# Reshaping a helical minibinder against a bacterial CENP-V/GFA domain protein

The surface this binder covers on its target, a bacterial CENP-V/GFA domain-containing protein, is made of strands and the loops around them. Aromatic side chains sit among acidic and basic ones, and the 74-residue binder lays its second and third helices across them.

Target sequence: MLNGACYCGAVRFEVDDAFGYAFYCHCSRCRRRTGAACAAIGGIEIDRLRVTAGREHLLRVGESEDGYRCVCKQCFSPVYDVVREQRFAHVQLGTLDGAPAKGPDHHIYVGSKAPWHQITDAFPQFEELPA

Starting binder: GMTLEEIEEIVYQEVEDYDAEEVEKMLEIIKDIMDMLIKMLLKEEDPEDRMRITKLYMKAMRVQDRLYERRKEL

Predicted starting complex, target first:
Amino acid sequence: MLNGACYCGAVRFEVDDAFGYAFYCHCSRCRRRTGAACAAIGGIEIDRLRVTAGREHLLRVGESEDGYRCVCKQCFSPVYDVVREQRFAHVQLGTLDGAPAKGPDHHIYVGSKAPWHQITDAFPQFEELPA
Amino acid sequence: GMTLEEIEEIVYQEVEDYDAEEVEKMLEIIKDIMDMLIKMLLKEEDPEDRMRITKLYMKAMRVQDRLYERRKEL
């Protein structure tokens, strides 16, 4: 079990320590949404994530049949996205208090990598998505 | 039993003929496989084997996506 929170602490959630995949995403949307060189994301089935406090502070952004992005409407920090027709969550790993058993082990969308950032690990890099 | 590769091939070739009950049955099977893969991943320490298990999990997710698409058609 891992605990997570937004920047201001108003939104809190738990997630099972059972990510099926995790990666660094270098796409321009992730860079702009986070203000960081890339987003560190863990993928998990939606029923393994529970909001434990501050559900009323969650704002759903970009809602569609496929899902939406969740941010705290008090501090506007992103916490997780709902994806794959609302069956999965993509958790912003930086919101977690502890280390997941499955951390990032590959990079996606490196064709859009920030030109000022250097990847220094030996993880596989994909121009878009793994095959 | 069947391998994930065999399940993927059968679903992609035959899912158009599945009825709602068959789709739900296959969704249960793929969910069990995904749960098993997570358990294997949590016990595996070798980076190459961890990535191999992750790729299998992603393949299982693609099969699941196809089954959910069919379910929407029914």
């Amino acid at each position: 079990m891992l605990n997570g929170a937004c920047y201001c602490g108003a939104v809190r959630f738990e997630v099972d320590d059972a990510f099926g995949y995790a990666f660094y995403c270098h796409c321009s949307r992730c860079r702009r949404r986070t203000g960081a060189a890339c987003a560190a994301i863990g993928g998990i089935e939606i029923d393994r994530l529970r909001v434990t406090a501050g559900r009323e502070h969650l704002l759903r952004v970009g809602e569609s049949e496929d899902g939406y992005r969740c941010v705290c409407k008090q501090c506007f920090s992103p916490v997780y996205d709902v994806v794959r027709e609302q069956r999965f969550a993509h958790v912003q790993l930086g919101t977690l208090d502890g280390a997941p058993a499955k951390g990032p082990d590959h990079h996606i969308y490196v064709g859009s990598k920030a030109p000022w950032h250097q990847i220094t690990d030996a993880f596989p890099q994909f121009e878009e998505l793994p095959a | 039993g069947m391998t994930l590769e065999e399940i993927e091939e059968i679903v992609y070739q035959e899912v158009e003929d599945y009825d709602a009950e068959e789709v739900e049955k296959m969704l249960e099977i793929i969910k069990d496989i995904m749960d098993m893969l997570i358990k294997m991943l949590l016990k595996e320490e070798d980076p190459e084997d961890r990535m191999r298990i992750t790729k299998l999990y992603m393949k299982a997710m693609r099969v699941q996506d196809r089954l959910y698409e069919r379910r929407k058609e029914l």

All structures and binding outcomes here are predictions drawn from modelled interfaces, not measurements. Every substitution is in the binder, and each variant is built on and compared with the reference, meaning the best design up to that point.

## Lys31→Gln, Arg50→Leu and Met61→Glu

Lys31, on helix 2, forms a salt bridge with target Glu45. On helix 3, Arg50 hydrogen-bonds to the backbone of target Ala101, and Met61 rests against the target's Tyr21, Arg84 and Phe88. With all three replaced, the binder is predicted to fall far short of the reference.

The variant cannot be placed reliably on the target. Losing charged anchors or putting a carboxylate beside aromatic rings could each be costly, but their effects cannot be separated. The starting design stays.

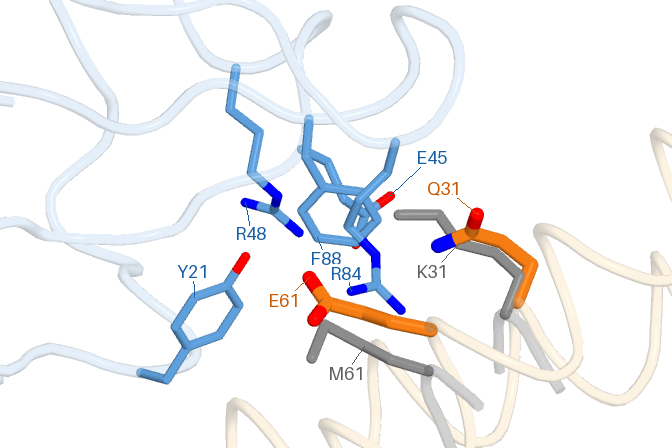
Met61→Glu and Lys31→Gln laid onto the earlier pose near target Tyr21, Glu45, Arg48, Arg84 and Phe88, with old side chains gray, new ones orange and target residues blue. Dashes in these pictures mark polar contacts in a single prediction; the discussion ignores those that don't recur across predictions.

## Arg62→Glu

Arg62, on helix 3, only grazes the target's Arg84 and Ala131. The Arg62→Glu variant probably binds far less strongly.

No dependable binding arrangement emerges, and the substitution is dropped. Such light contacts hardly explain the loss, though charge reversal beside the end of the target chain may contribute.

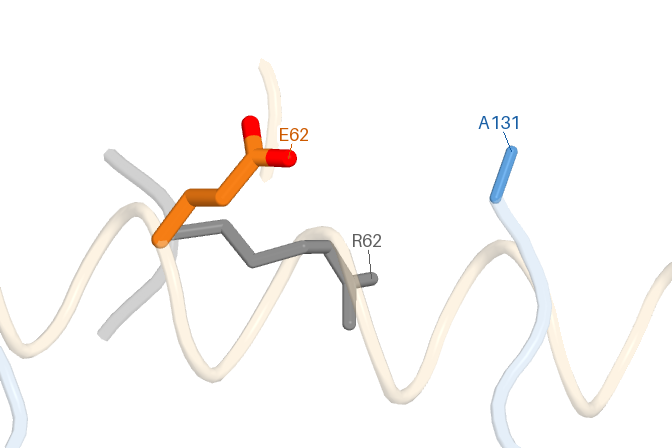
Arg62→Glu beside target Ala131.

## Lys55→Met

This substitution alters a helix 3 residue that has no lasting contact with the target. The binder's predicted grip is greatly loosened.

Again the model finds no convincing placement, and the contacts offer no explanation. The reference is unchanged.

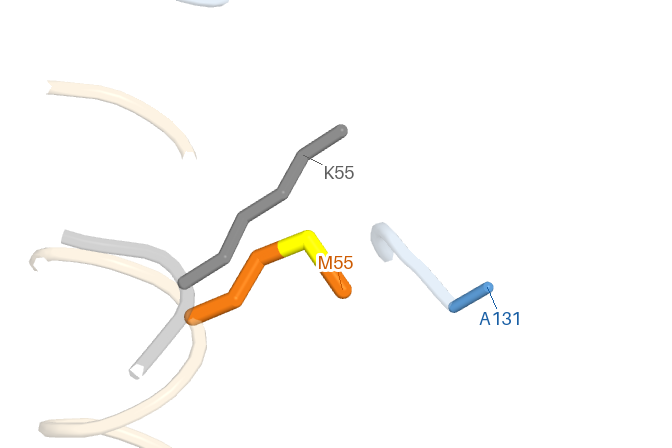
Lys55→Met laid onto the earlier pose, with target Ala131.

## Leu41→His, Lys55→Met and Arg66→Lys

Leu41, on helix 2, leans against target Lys102, while Lys55 and Arg66 make no regular contact. Following these substitutions, the binder is expected to bind more strongly, and it becomes the reference.

His41 keeps the contact with Lys102 and adds a hydrogen bond to it. Met55 lies against the target's His106 and Pro130, and Lys66 remains unengaged. The binder's Met51 also reaches target Phe126, and its Thr54 hydrogen-bonds to target Asp105.

Histidine plausibly suits a lysine neighbour because it offers both a flat face and a hydrogen-bond acceptor. The credit belongs to the set, however. Met55 fared badly alone, so its effect seems to depend on context.

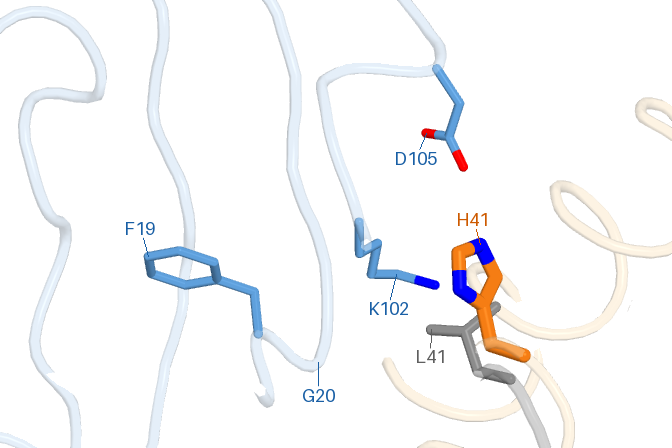
Leu41→His near target Phe19, Gly20, Lys102 and Asp105.

## Asp35→Ser, His41→Phe and Leu42→Tyr

Along helix 2, Asp35 pairs with target Arg48 while lying near the like-charged Glu45. His41 hydrogen-bonds to target Lys102, and Leu42 brushes the target's Asp17 and Ala101. The variant's complex is predicted to be much less tight than the reference's, so it is set aside.

Ser35 loses contact, and Phe41 touches Lys102 without a hydrogen bond. Binder Lys31 loses its salt bridge to Glu45, and Met51 slips off target His106. Tyr42 does bond to the Asp17 backbone and meets target Ala18 and Ala101, but apparently this cannot offset the losses.

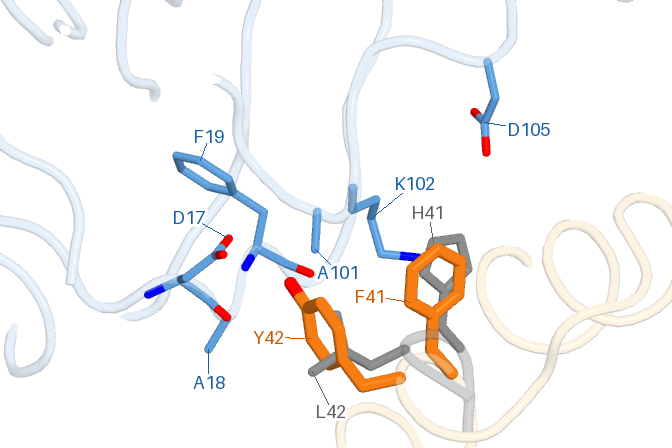
Leu42→Tyr and His41→Phe near target Asp17, Ala18, Ala101 and Lys102.

## Met51→Phe

Met51, on helix 3, sits against a patch formed by the target's Asp105, His106, Pro124 and Phe126. With phenylalanine here, binding appears enhanced in the model, and this variant takes over as the reference.

Phe51 has the same partners, so the likely gain is in fit: a rigid aromatic ring can complement histidine, proline and phenylalanine rings better than a flexible chain. The gain comes even though binder Met55 loses target His106 and binder Lys72 loses a salt bridge to target Glu65.

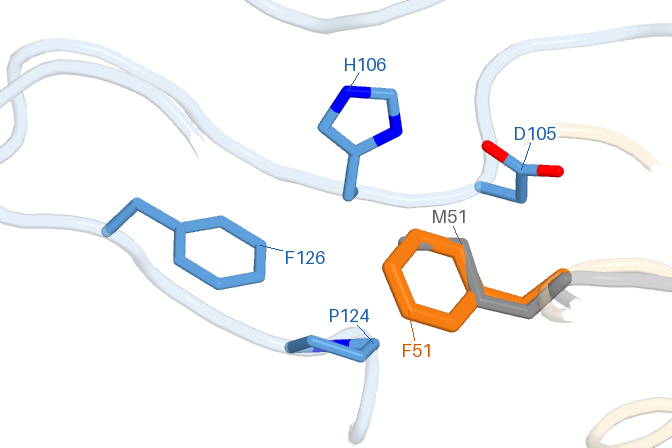
Met51→Phe among target Asp105, His106, Pro124 and Phe126.

## Met61→Val

Met61 still contacts the target's Tyr21, Arg84 and Phe88. Assessed with valine in its place, the binder outperforms the reference in predicted binding and replaces it.

Val61 gives up Tyr21 but keeps Arg84 and Phe88. Binder Met34 now reaches target Glu45 and Phe88, and Met55 regains target His106. A shorter nonpolar side chain may let both helices settle more closely.

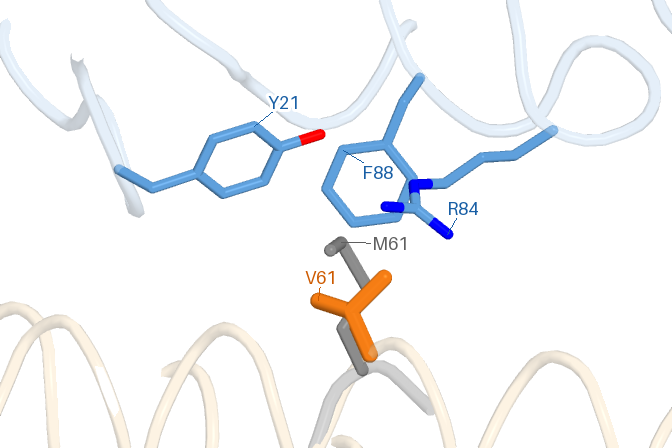
Met61→Val beside target Tyr21, Arg84 and Phe88.

## Asp35→Arg, Ile38→Trp and Lys72→Glu

Asp35 pairs with target Arg48, Ile38 on helix 2 covers target Ala18, and Lys72, near the end of helix 3, pairs with target Glu85. This variant probably binds much less strongly and is not kept.

Both charge reversals forfeit their salt bridges, and neither Arg35 nor Glu72 finds a new partner. Trp38 keeps Ala18 and hydrogen-bonds to the backbone of target Phe19, but binder Met34 loses its contacts. Mismatched charges and tryptophan's bulk are both plausible causes.

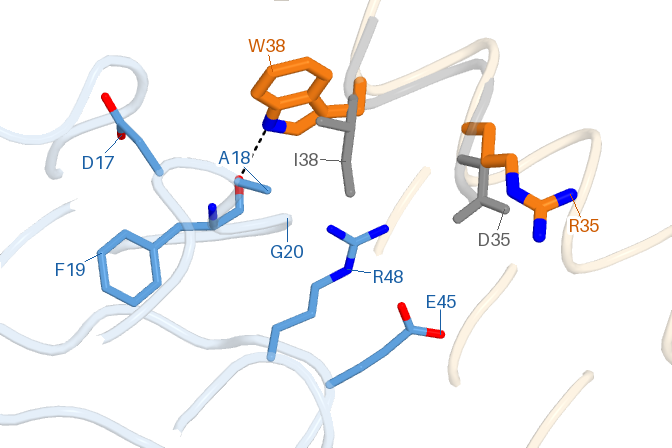
Ile38→Trp and Asp35→Arg near target Ala18, Phe19, Glu45 and Arg48.

## Lys72→His

Here only Lys72, the salt-bridge partner of target Glu85, is altered. The binder's modelled grip loosens, so lysine stays.

His72 still hydrogen-bonds to Glu85, but histidine is shorter and mostly uncharged at neutral pH. The result suggests that a full positive charge matters here, particularly with the binder's own Glu69 near Glu85 in the reference.

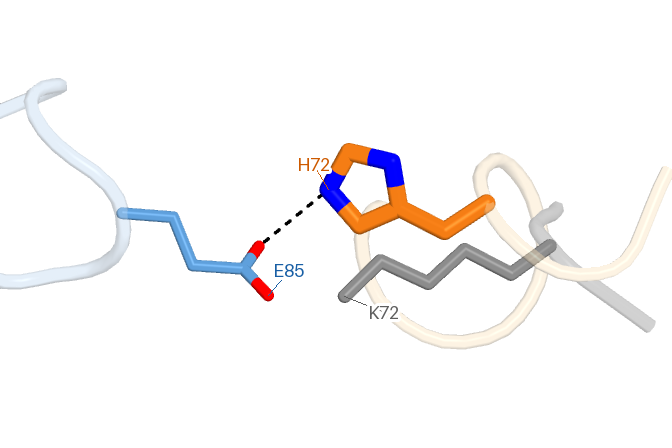
Lys72→His with target Glu85.

## Ile29→Glu

Ile29 belongs to helix 2 but does not engage the target. Following Ile29→Glu, the binder is predicted to bind about as strongly as before.

Glu29 also stays clear of the target, which probably explains why the new charge is tolerated. The reference keeps isoleucine.

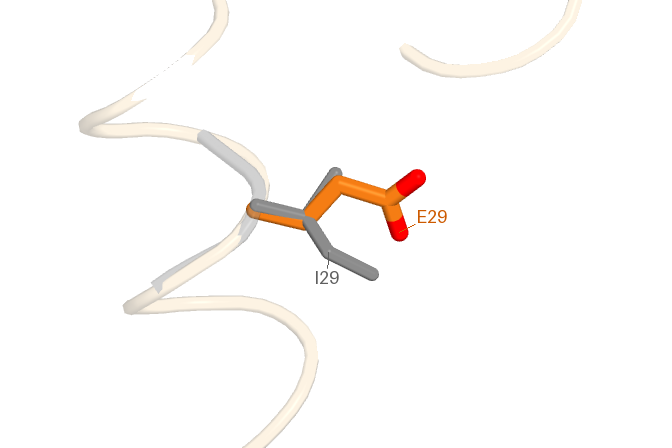
Ile29→Glu, with no target residue close enough to draw.

## Ile30→Thr, Lys39→Ala and Asp49→Leu

Ile30 and Lys39 on helix 2 and Asp49 on helix 3 all lack persistent target contacts. The variant's complex is computed to be about as tight as the reference's.

The replacements make no lasting contacts either, and none is carried forward. These positions seem permissive for binding, although that says little about the binder's own stability.

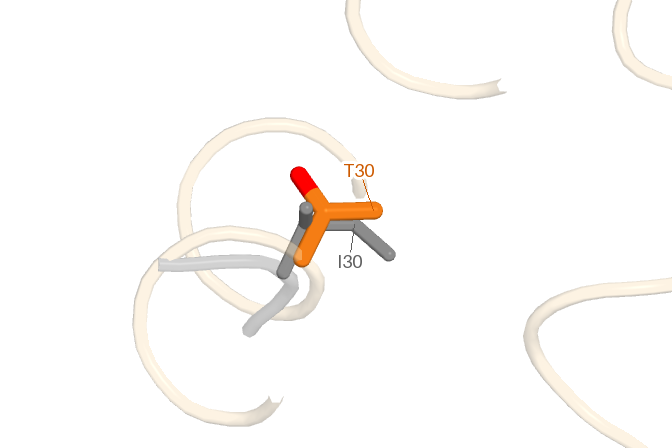
Ile30→Thr, with no target residue near enough to show.

## Asp46→Ser

Asp46 lies in the loop between helices 2 and 3, with no stable target partner. In the presence of serine, predicted binding appears essentially unaffected.

Ser46 is equally uninvolved, so this charge seems unimportant for recognition. The reference stands.

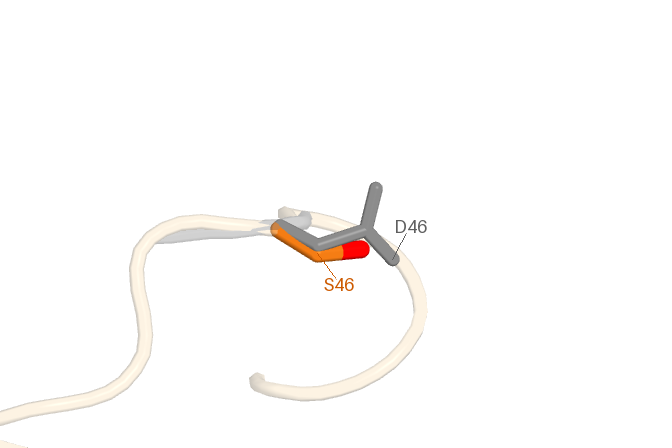
Asp46→Ser, with no target residue in drawing range.

## Asp35→Asn

Asp35 sits between attraction to target Arg48 and repulsion from target Glu45. Assessed with asparagine, the binder performs much like the reference in the prediction, and aspartate is retained.

Asn35 hydrogen-bonds to Arg48. Giving up the salt bridge may be balanced by relief from the repulsion. Serine and arginine both lost touch with Arg48, though each came with other substitutions.

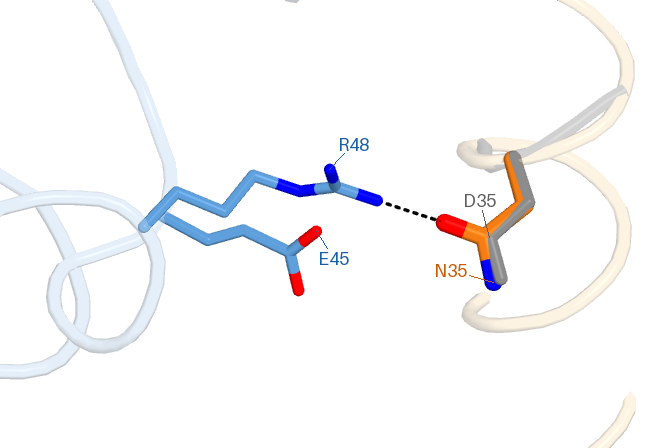
Asp35→Asn near target Glu45 and Arg48.

## Leu42→Tyr, Met55→Ala and Lys72→Phe

Leu42 skims target Ala101, Met55 lies against target His106 and Pro130, and Lys72 pairs with target Glu85. The triple variant probably binds far less strongly and is discarded.

Its position on the target is too uncertain to read contacts from. Alanine lacks methionine's reach and phenylalanine cannot form a salt bridge, so either could contribute. Tyr42 has now appeared in two unfavorable combinations, but never alone.

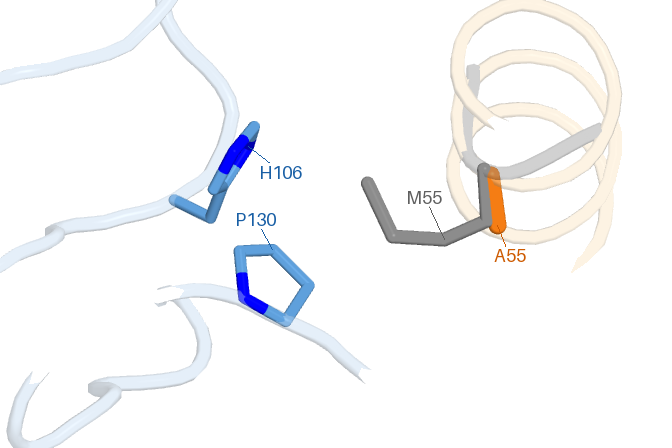
Met55→Ala laid onto the earlier pose beside target His106 and Pro130.

## Phe51→Met

Phe51 contacts the target's Asp105, His106, Pro124 and Phe126, and this substitution restores the starting residue. The predicted grip is loosened, so phenylalanine remains.

Met51 no longer reaches Pro124, and binder Met55 loses His106. Phenylalanine is thus favored with either methionine or valine at binder position 61, which strengthens the case that a ring fits this patch.

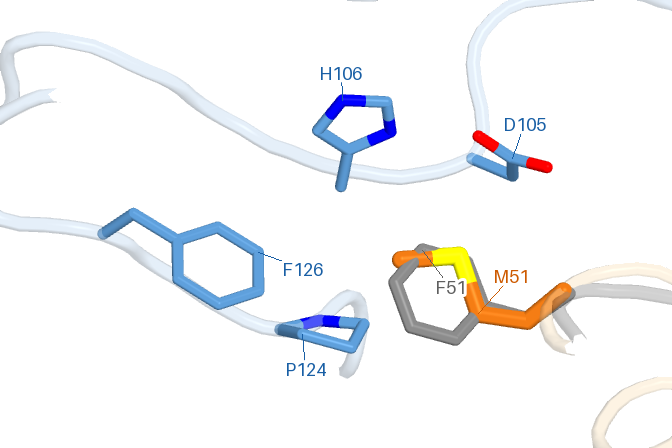
Phe51→Met among target Asp105, His106, Pro124 and Phe126.

## Tyr57→Gln

Tyr57, in the middle of helix 3, spans the target's Gly20, Tyr21 and Phe88. Following Tyr57→Gln, the binder is expected to bind more weakly, and the substitution is not adopted.

Gln57 keeps only Gly20. Binder Thr54 gains packing against target Lys102, but that apparently cannot replace a broad ring lying against aromatic neighbours.

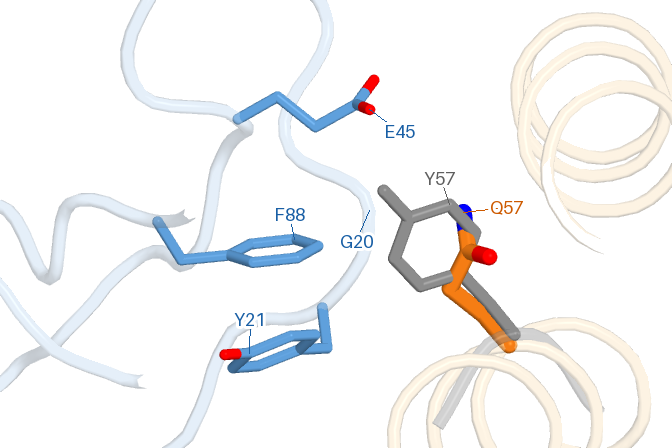
Tyr57→Gln near target Gly20, Tyr21, Glu45 and Phe88.

## What this target wants from a binder

The best design overall is the Met61→Val variant, which also carries Leu41→His, Met51→Phe, Lys55→Met and Arg66→Lys. It is predicted to bind far better than the starting design, and its interface is modelled with confidence.

Final binder: GMTLEEIEEIVYQEVEDYDAEEVEKMLEIIKDIMDMLIKMHLKEEDPEDRFRITMLYMKAVRVQDKLYERRKEL

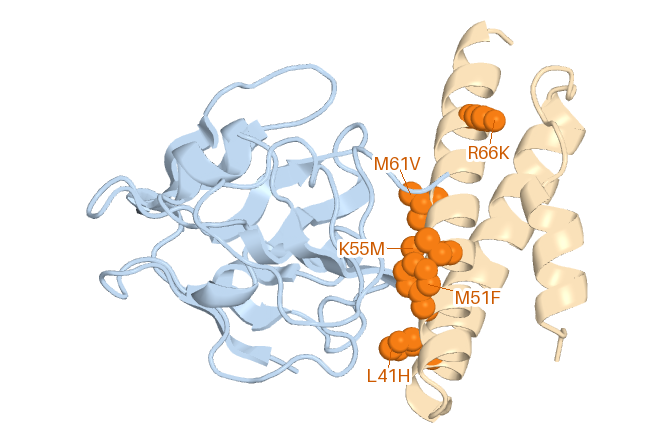
The final complex, with the target pale blue, the binder pale orange and side chains that differ from the start as orange spheres.

The predictions favor a largely nonpolar face on binder helix 3. The clearest preferences are an aromatic ring at 51 for the target's His106, Pro124 and Phe126, another at 57 for its Tyr21 and Phe88, and a compact hydrophobic residue at 61. The binder's Met34, Ile38, Met55 and Met58 extend this packing, although Met55 is supported only in combination.

Around that face, the models favor matched polar partners. Binder position 72 prefers a positive charge for target Glu85, and position 35 accepts aspartate or asparagine for target Arg48. Binder Arg62, which in the final model bonds to the backbone of target Ala131, does much better than glutamate.

Other polar contacts are worth preserving but were not tested singly. The binder's Lys31 pairs with target Glu45, His41 and Thr54 bond to target Lys102, and Arg50 bonds to the target Ala101 backbone. Binder Gln64, Asp65 and Tyr68 gather around target Arg87.

The predictions argue against reversing interface charges, removing the aromatic rings, or accepting new contacts at the expense of established ones. Binder positions 29, 30, 39, 46 and 49 tolerate the substitutions tried without any predicted gain, so they are the likeliest places to adjust other properties.